# A helical minibinder against a DjlA N-terminal domain

A tyrosine stands on one of the target's helices, the lone aromatic residue in a site of valines, amides and charged side chains. The target is a co-chaperone DjlA N-terminal domain-containing protein from Rhodospirillales, and the sequence may cover just one domain. The binder has 66 residues. All structures and binding changes here come from a computational model's assessment of predicted interfaces, with nothing measured.

Target: MRQELQEIKVHIYEDGSISESELRLLRGLFAGGFGEEEAALLLDLNNVLSGEGLPEAFADLFVEMLAGYVVVDGAIDAARWEWMRSTMLNDNVIDAIELRLLGEIAARAKFVPDSLARYLK

Starting binder: PSLRELKKLYAEFIRGLVRRYGDPELVAAFMAEYDLPGDAEGMAEYLEEAPERFEAFLERARREAQ

Here is the predicted structure of the unmutated complex.
């Protein structure tokens, strides 16, 4: 994992919440590139902190960045979707922010695979 | 244990390190210096070779995170 991402992750886990300054720093780092490591960070933060009351600005960032990662020019990238599904949904538990993400992916996609559609029915 | 549970245990491990070293930046430097994994899955693999150390870390992390 990139050192800057690791530093932010350690700081957030110590805080037990995500501050406005941490969100701005995340946005800045993501603007420089958003790949699997950045996507995994967002999934981890949501899973670890979901019971702590995540700010709406985090939910907005989570949904925007991950939907953009999975949907490229209106097409779901199959490998990215499979990775995210196996990482995010492996315990058959889906939280409100994750459900919002799945809805946004479906809204952007020209074709919604059955593996996604099942969670929206 | 589920991936979600592993992620929470990893976060408790990180909090224990911060308590020991007193500074998140020192913890990140420690992890970089010793090439410690940056996620729960990688850490689980790292500790798999020494199950008794893994159990000890988990038990300590739970006590220290209280």
């Amino acid at each position: 994992m990139r050192q800057e991402l690791q530093e932010i992750k350690v700081h957030i886990y110590e805080d037990g919440s995500i501050s406005e300054s941490e969100l701005r720093l995340l946005r800045g780092l993501f603007a420089g590139g958003f790949g699997e490591e950045e996507a995994a960070l967002l999934l981890d933060l949501n899973n670890v902190l979901s019971g702590e009351g995540l700010p709406e600005a985090f939910a907005d960032l989570f949904v925007e960045m991950l939907a953009g990662y999975v949907v490229v020019d209106g097409a779901i990238d199959a490998a990215r979707w499979e990775w995210m599904r196996s990482t995010m949904l492996n315990d058959n538990v889906i939280d409100a922010i994750e459900l919002r993400l799945l809805g946004e992916i479906a809204a952007r996609a020209k074709f919604v695979p059955d593996s996604l559609a099942r969670y929206l029915k | 244990p589920s991936l979600r549970e592993l992620k929470k245990l990893y976060a408790e491990f990180i909090r224990g390190l911060v308590r020991r070293y007193g500074d998140p930046e020192l913890v990140a430097a420690f992890m970089a210096e010793y090439d410690l994994p940056g996620d729960a899955e990688g850490m689980a693999e790292y500790l798999e070779e020494a199950p008794e150390r893994f159990e000890a870390f988990l038990e300590r992390a739970r006590r220290e995170a209280q």

Each mutant is built on and compared with the baseline, the best design so far.

## The contacts at target Val48, Gln6 and Gln3

The first mutant changes lysine 8 to arginine on binder helix 1, where the lysine rests against target Val48. According to the prediction, the binder is no better or worse at holding the target. Arg8 hydrogen-bonds to Ser50 and the Asn47 backbone of the target, apparently an even trade for the packing. The baseline keeps lysine.

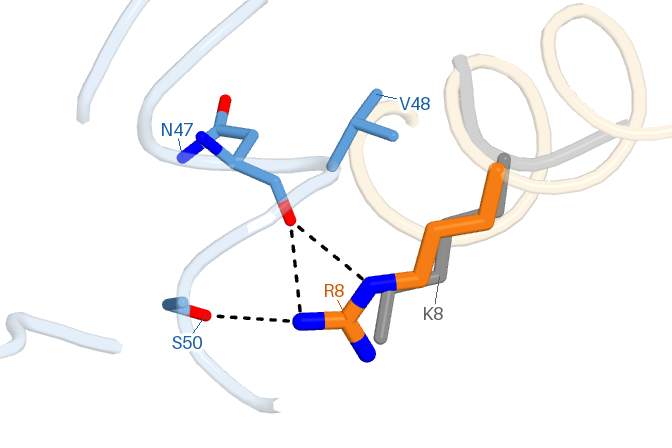
Lysine 8 to arginine near Asn47, Val48 and Ser50, with the old side chain gray, the new one orange and target residues blue. Only one of the repeated predictions is pictured each time, with dashes for its possible hydrogen bonds; only those that persist from model to model count as bonds in the text.

On binder helix 2, the next replacement is methionine 31 to valine, at a contact with target Gln6. Following it, the modelled complex is far more stable, and Val31 enters the baseline. Valine still touches Gln6, while binder Arg4 gains a salt bridge to target Asp95 and binder Lys8 reaches the backbone of target Val48 and Ser50. Binder Gly38 loses its bond to target Lys9. The benefit may come from a resettled pose more than from valine itself.

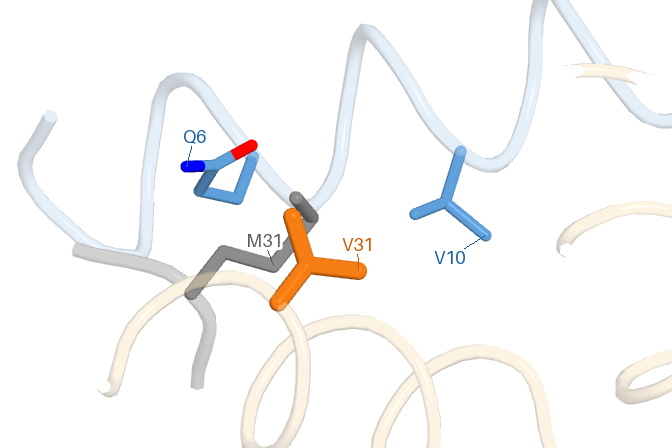
Methionine 31 to valine beside target Gln6 and Val10, with the old binder laid onto the new pose.

Alanine 32 to serine alters the neighboring residue, which sits against target Gln3. The predicted outcome is a gain in binding, so Ser32 is carried forward. The Gln3 contact persists, and binder Lys8 loses its bond to target Ser50. A small hydroxyl may suit this polar edge, though the contacts show no clear cause.

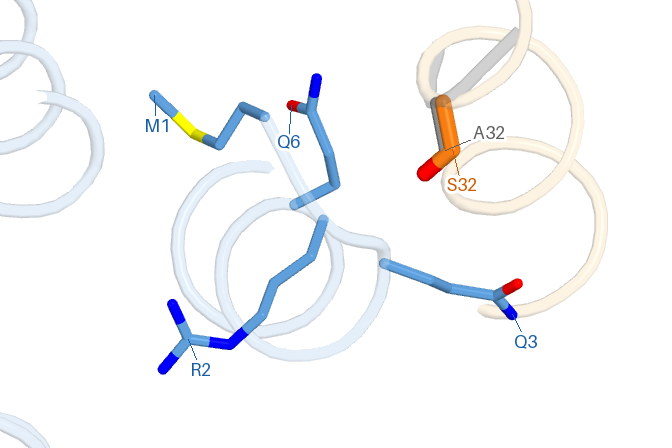
Alanine 32 to serine near target Met1, Arg2, Gln3 and Gln6.

## From target Asp44 to Glu14

Lysine 7 to methionine replaces a helix 1 residue that forms a salt bridge with target Asp44 and a hydrogen bond with Asn47. For this mutant, computed affinity declines, and lysine stays. Methionine lies against target Asn47 and Val48 but makes neither polar link, which probably costs more than the packing returns.

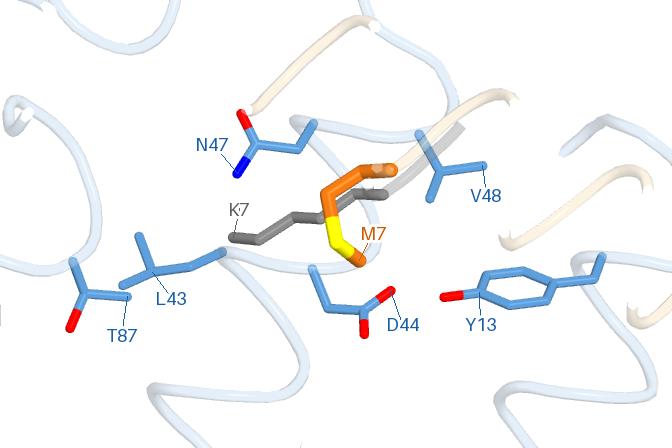
Lysine 7 to methionine near target Asp44, Asn47 and Val48.

One mutant combines alanine 11 to leucine with serine 32 to glutamate. Binder Ala11 nestles against target Tyr13 and Val48, and Ser32 against Gln3. According to the prediction, the pair makes the binder much worse at holding the target, and neither is kept. The model cannot place the binder reliably. Leucine could crowd a tight spot, or glutamate could be repelled by the acidic surface; the two effects cannot be separated.

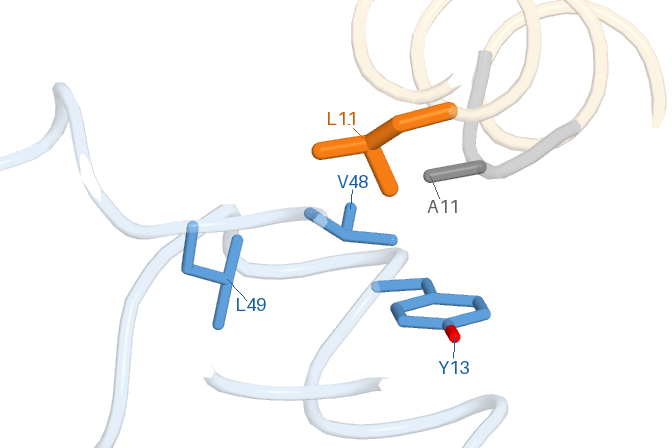
Alanine 11 to leucine, one of the paired replacements, near target Tyr13, Val48 and Leu49.

Proline 24 to lysine changes a helix 2 residue that only grazes target Val10 and Glu14. Following this replacement, the predicted complex is less stable, so proline remains. Lysine meets Val10, hydrogen-bonds to target His11 and pairs with Glu14, none of which explains the loss. Proline may help set the start of the helix.

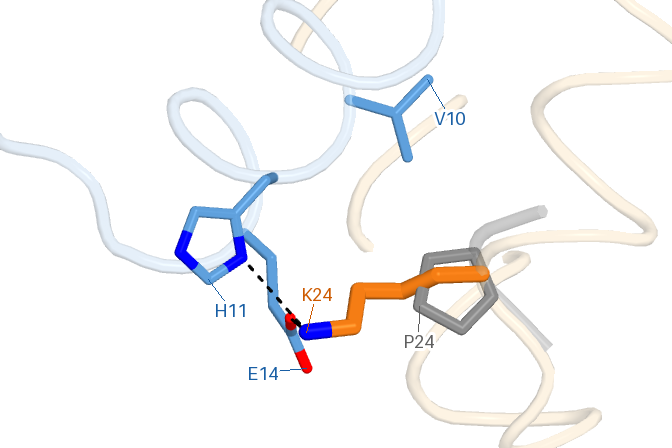
Proline 24 to lysine near target Val10, His11 and Glu14.

Alanine 11 to valine revisits the methyl group between target Tyr13 and Val48, this time with no other change. The computed outcome is a large loss of binding, with no dependable pose, and alanine is retained. Together with the leucine mutant, this suggests there is little room for anything larger.

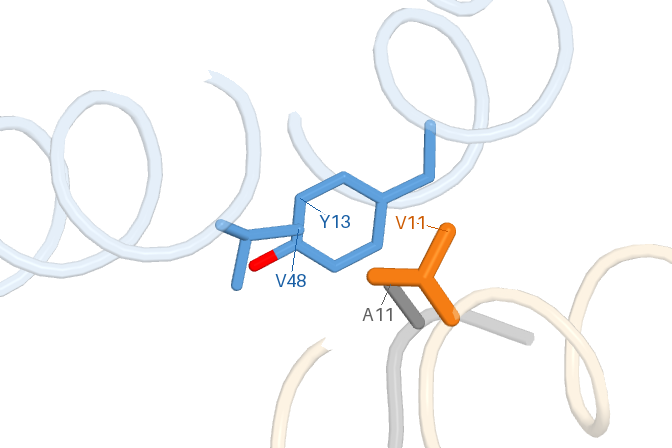
Alanine 11 to valine beside target Tyr13 and Val48.

## The target's first helix and the Asn47 region

Alanine 28 to arginine falls where binder helix 2 lies against target Gln6 and Glu7. For this mutant, predicted affinity drops sharply, and the baseline is unchanged. Arginine reaches target Val10, His11 and Glu14, making a salt bridge with the last. However, binder Ile14 leaves target Tyr13 and binder Val27 leaves target Val10, so the long side chain probably disturbs hydrophobic packing.

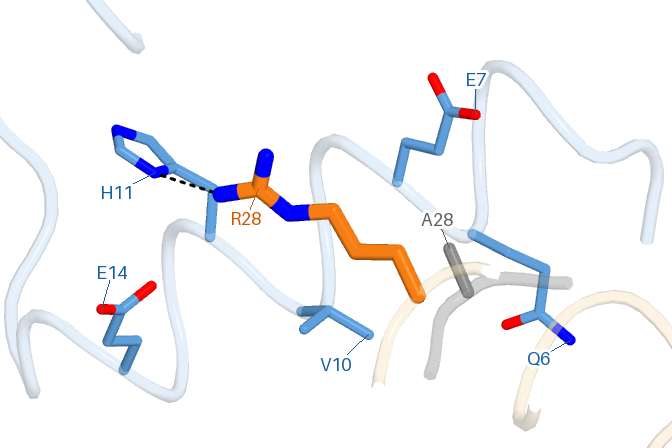
Alanine 28 to arginine near target Gln6, Glu7, Val10, His11 and Glu14.

Tyrosine 10 to arginine replaces a binder helix 1 ring that touches target Tyr13. According to the prediction, this makes the binder far worse at holding the target, and tyrosine stays. No convincing arrangement emerges. The ring may support the binder's own fold as well as the interface, a role for which a flexible, charged chain is poorly suited.

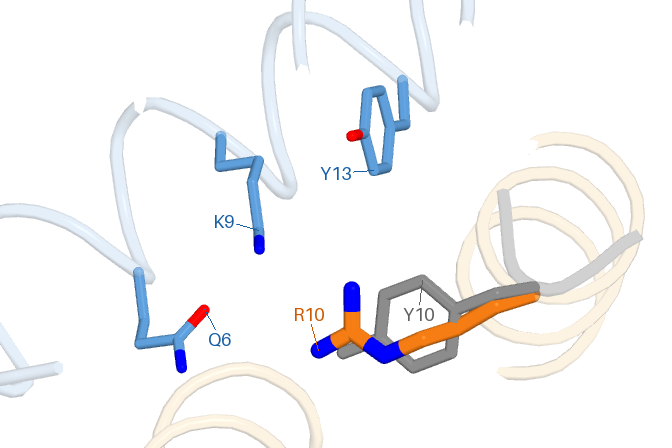
Tyrosine 10 to arginine near target Gln6, Lys9 and Tyr13, with the mutant laid onto the earlier pose.

Glutamate 25 to alanine trims a helix 2 residue in marginal contact with target Gln3 and Glu7. Following the replacement, the modelled complex is about equally stable, and the baseline keeps glutamate. Alanine just brushes Gln3, suggesting that the acid contributes little.

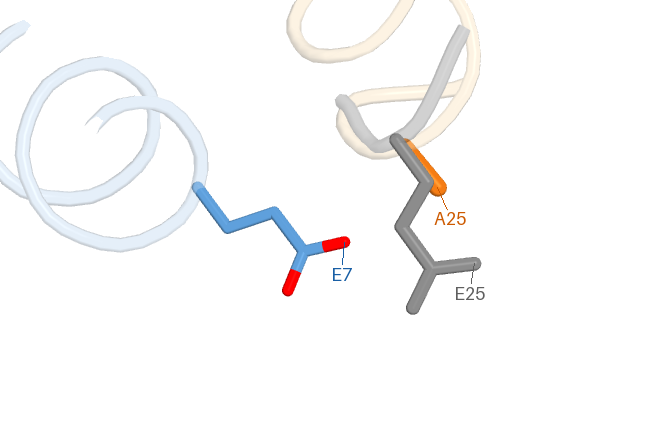
Glutamate 25 to alanine near target Glu7.

Arginine 4 to glutamate reverses a charge on binder helix 1. The arginine lies on target Asn47, bonds to the Val93 backbone and forms salt bridges with Asp95 and Glu98. The predicted outcome is a severe loss of binding, so the mutant is dropped. Its position on the target is uncertain, plausibly because repulsion replaces attraction at this acidic patch.

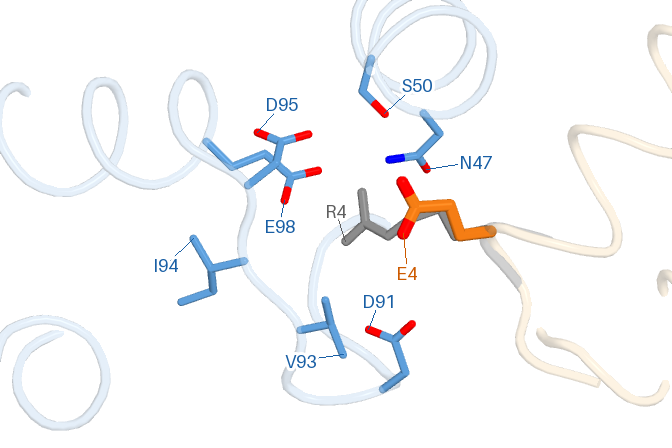
Arginine 4 to glutamate near target Asn47, Val93, Asp95 and Glu98, with the mutant laid onto the earlier pose.

Lysine 7 to phenylalanine puts a ring at the binder's link to target Asp44 and Asn47. Computed affinity falls steeply, and lysine again stays. The model finds no trustworthy pose. Like methionine, phenylalanine cannot pair with Asp44, and its rigid bulk may add a clash.

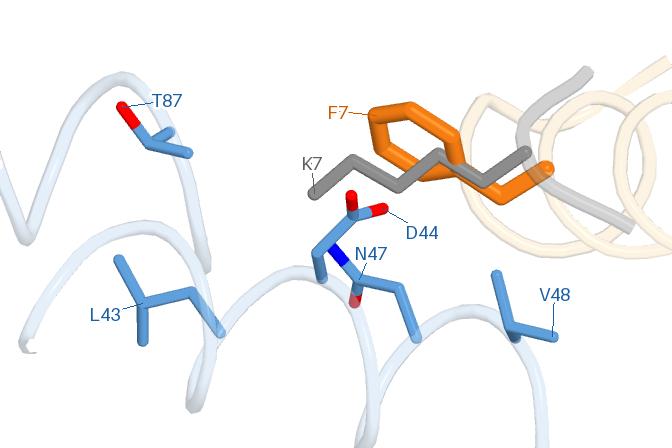
Lysine 7 to phenylalanine near target Asp44, Asn47, Val48 and Thr87.

## Around target Gln6, Asp95 and Lys9

Proline 24 to alanine comes together with valine 31 to tryptophan. The proline skims target Val10 and Glu14, and the valine contacts Gln6. According to the prediction, this binder is much worse at holding the target, and both replacements are discarded. Ala24 hardly engages, while Trp31 spreads over target Gln6, Lys9, Val10 and Tyr13. Binder Tyr10 and Ile14 lose target Tyr13, and binder Val27 loses target Val10. The indole may displace them, but the missing proline could also contribute.

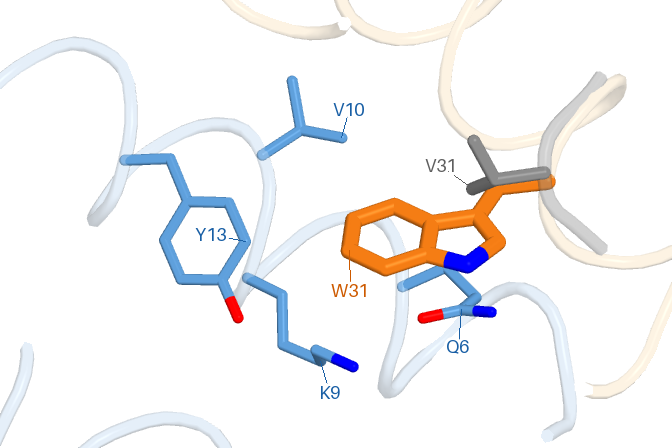
Valine 31 to tryptophan, one of the paired replacements, near target Gln6, Lys9, Val10 and Tyr13.

Valine 31 to methionine restores the original residue at the target Gln6 contact, now with binder Ser32 alongside. Following this replacement, the predicted complex is more stable, and Met31 joins the baseline. It reaches target Lys9 and Val10, and its backbone bonds to Gln6. Binder Lys8 regains target Ser50, though binder Tyr10 slips off target Tyr13. Since the opposite replacement also helped earlier, the preference probably depends on the pose and the neighboring serine.

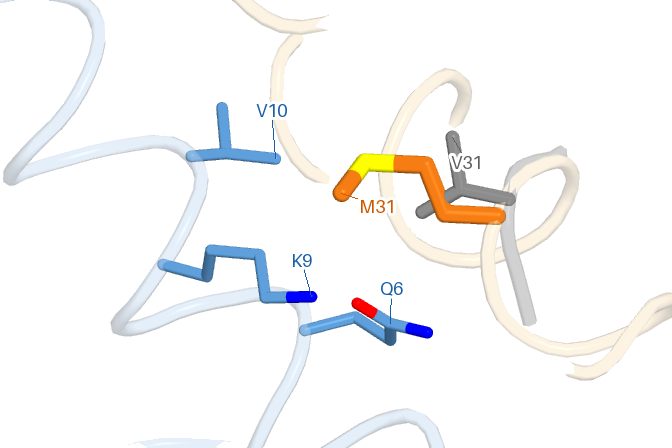
Valine 31 to methionine beside target Gln6, Lys9 and Val10.

Arginine 4 to phenylalanine removes the charge from a binder residue that touches target Asn47 and pairs with Asp95 and Glu98. The computed outcome is a large loss of binding, and arginine is kept. The ring holds onto Asn47 but cannot form salt bridges. As with glutamate, losing the positive charge is the likely cause.

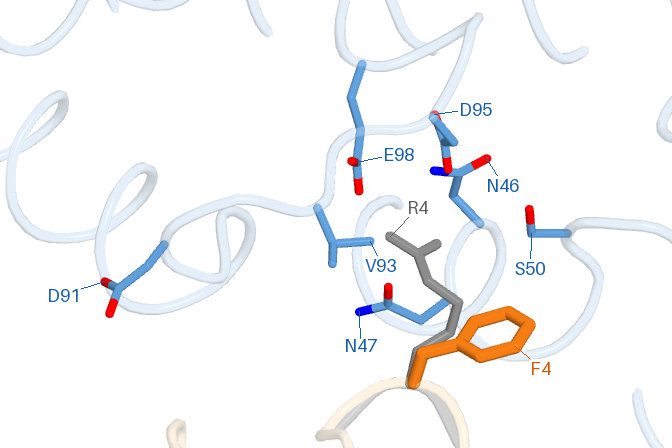
Arginine 4 to phenylalanine near target Asn47, Asp95 and Glu98.

Glutamate 25 to arginine is paired with leucine 36 to aspartate. Binder Glu25 sits close to the like charge of target Glu7 and bonds to Gln3 through its backbone; Leu36, in a loop, scarcely reaches target Lys9 and Asp44. For this mutant, predicted affinity improves, and both replacements enter the baseline. Arg25 forms a salt bridge with Glu7, and Asp36 with Lys9 despite the nearby Asp44. Binder Ser32 also bonds to the target Met1 backbone. Better charge matching is a plausible reason, but neither replacement can be credited alone.

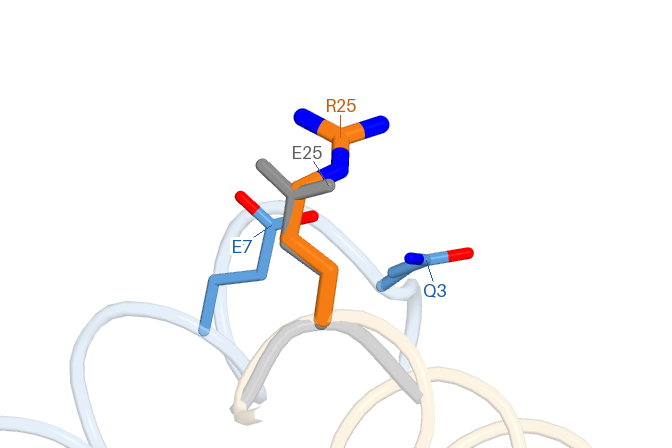
Glutamate 25 to arginine, one of the paired replacements, near target Gln3 and Glu7.

## What the target wants

The best design carries alanine 32 to serine, glutamate 25 to arginine and leucine 36 to aspartate, with methionine back at position 31. It is predicted to bind far better than the start, with a confidently modelled interface.

Final binder: PSLRELKKLYAEFIRGLVRRYGDPRLVAAFMSEYDDPGDAEGMAEYLEEAPERFEAFLERARREAQ

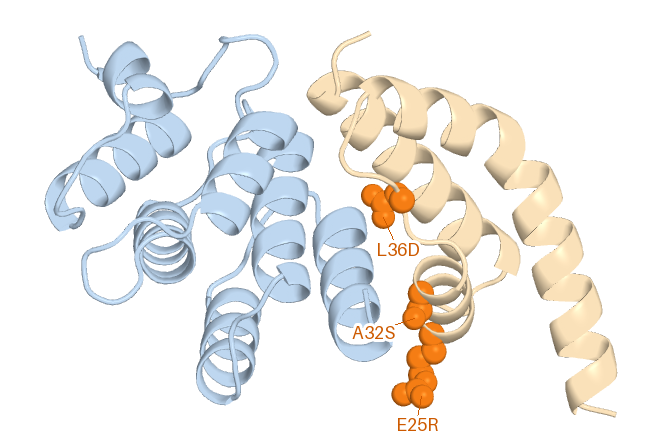
The final complex, with the target pale blue, the binder pale orange and side chains that differ from the start as orange spheres.

On binder helix 1, the predictions favor positive anchors: Arg4 for target Asp95 and Glu98, and Lys7 for Asp44. Position 8 accepts lysine or arginine. Ala11 appears to need its small size against target Tyr13 and Val48, with binder Ile14 packing nearby, and binder Tyr10 is preferred over arginine.

On helix 2 and the following loop, they favor Pro24, a small Ala28, a moderate hydrophobic side chain at 31 and a small polar Ser32. Arg25 and Asp36 are favored as a pair, facing target Glu7 and Lys9.

The predictions argue against uncharged replacements at binder positions 4 and 7, an acid at 4, and added bulk at 11, 28 or possibly 31. New salt bridges are not enough on their own, especially when they come at the expense of packing on target Val10 and Tyr13.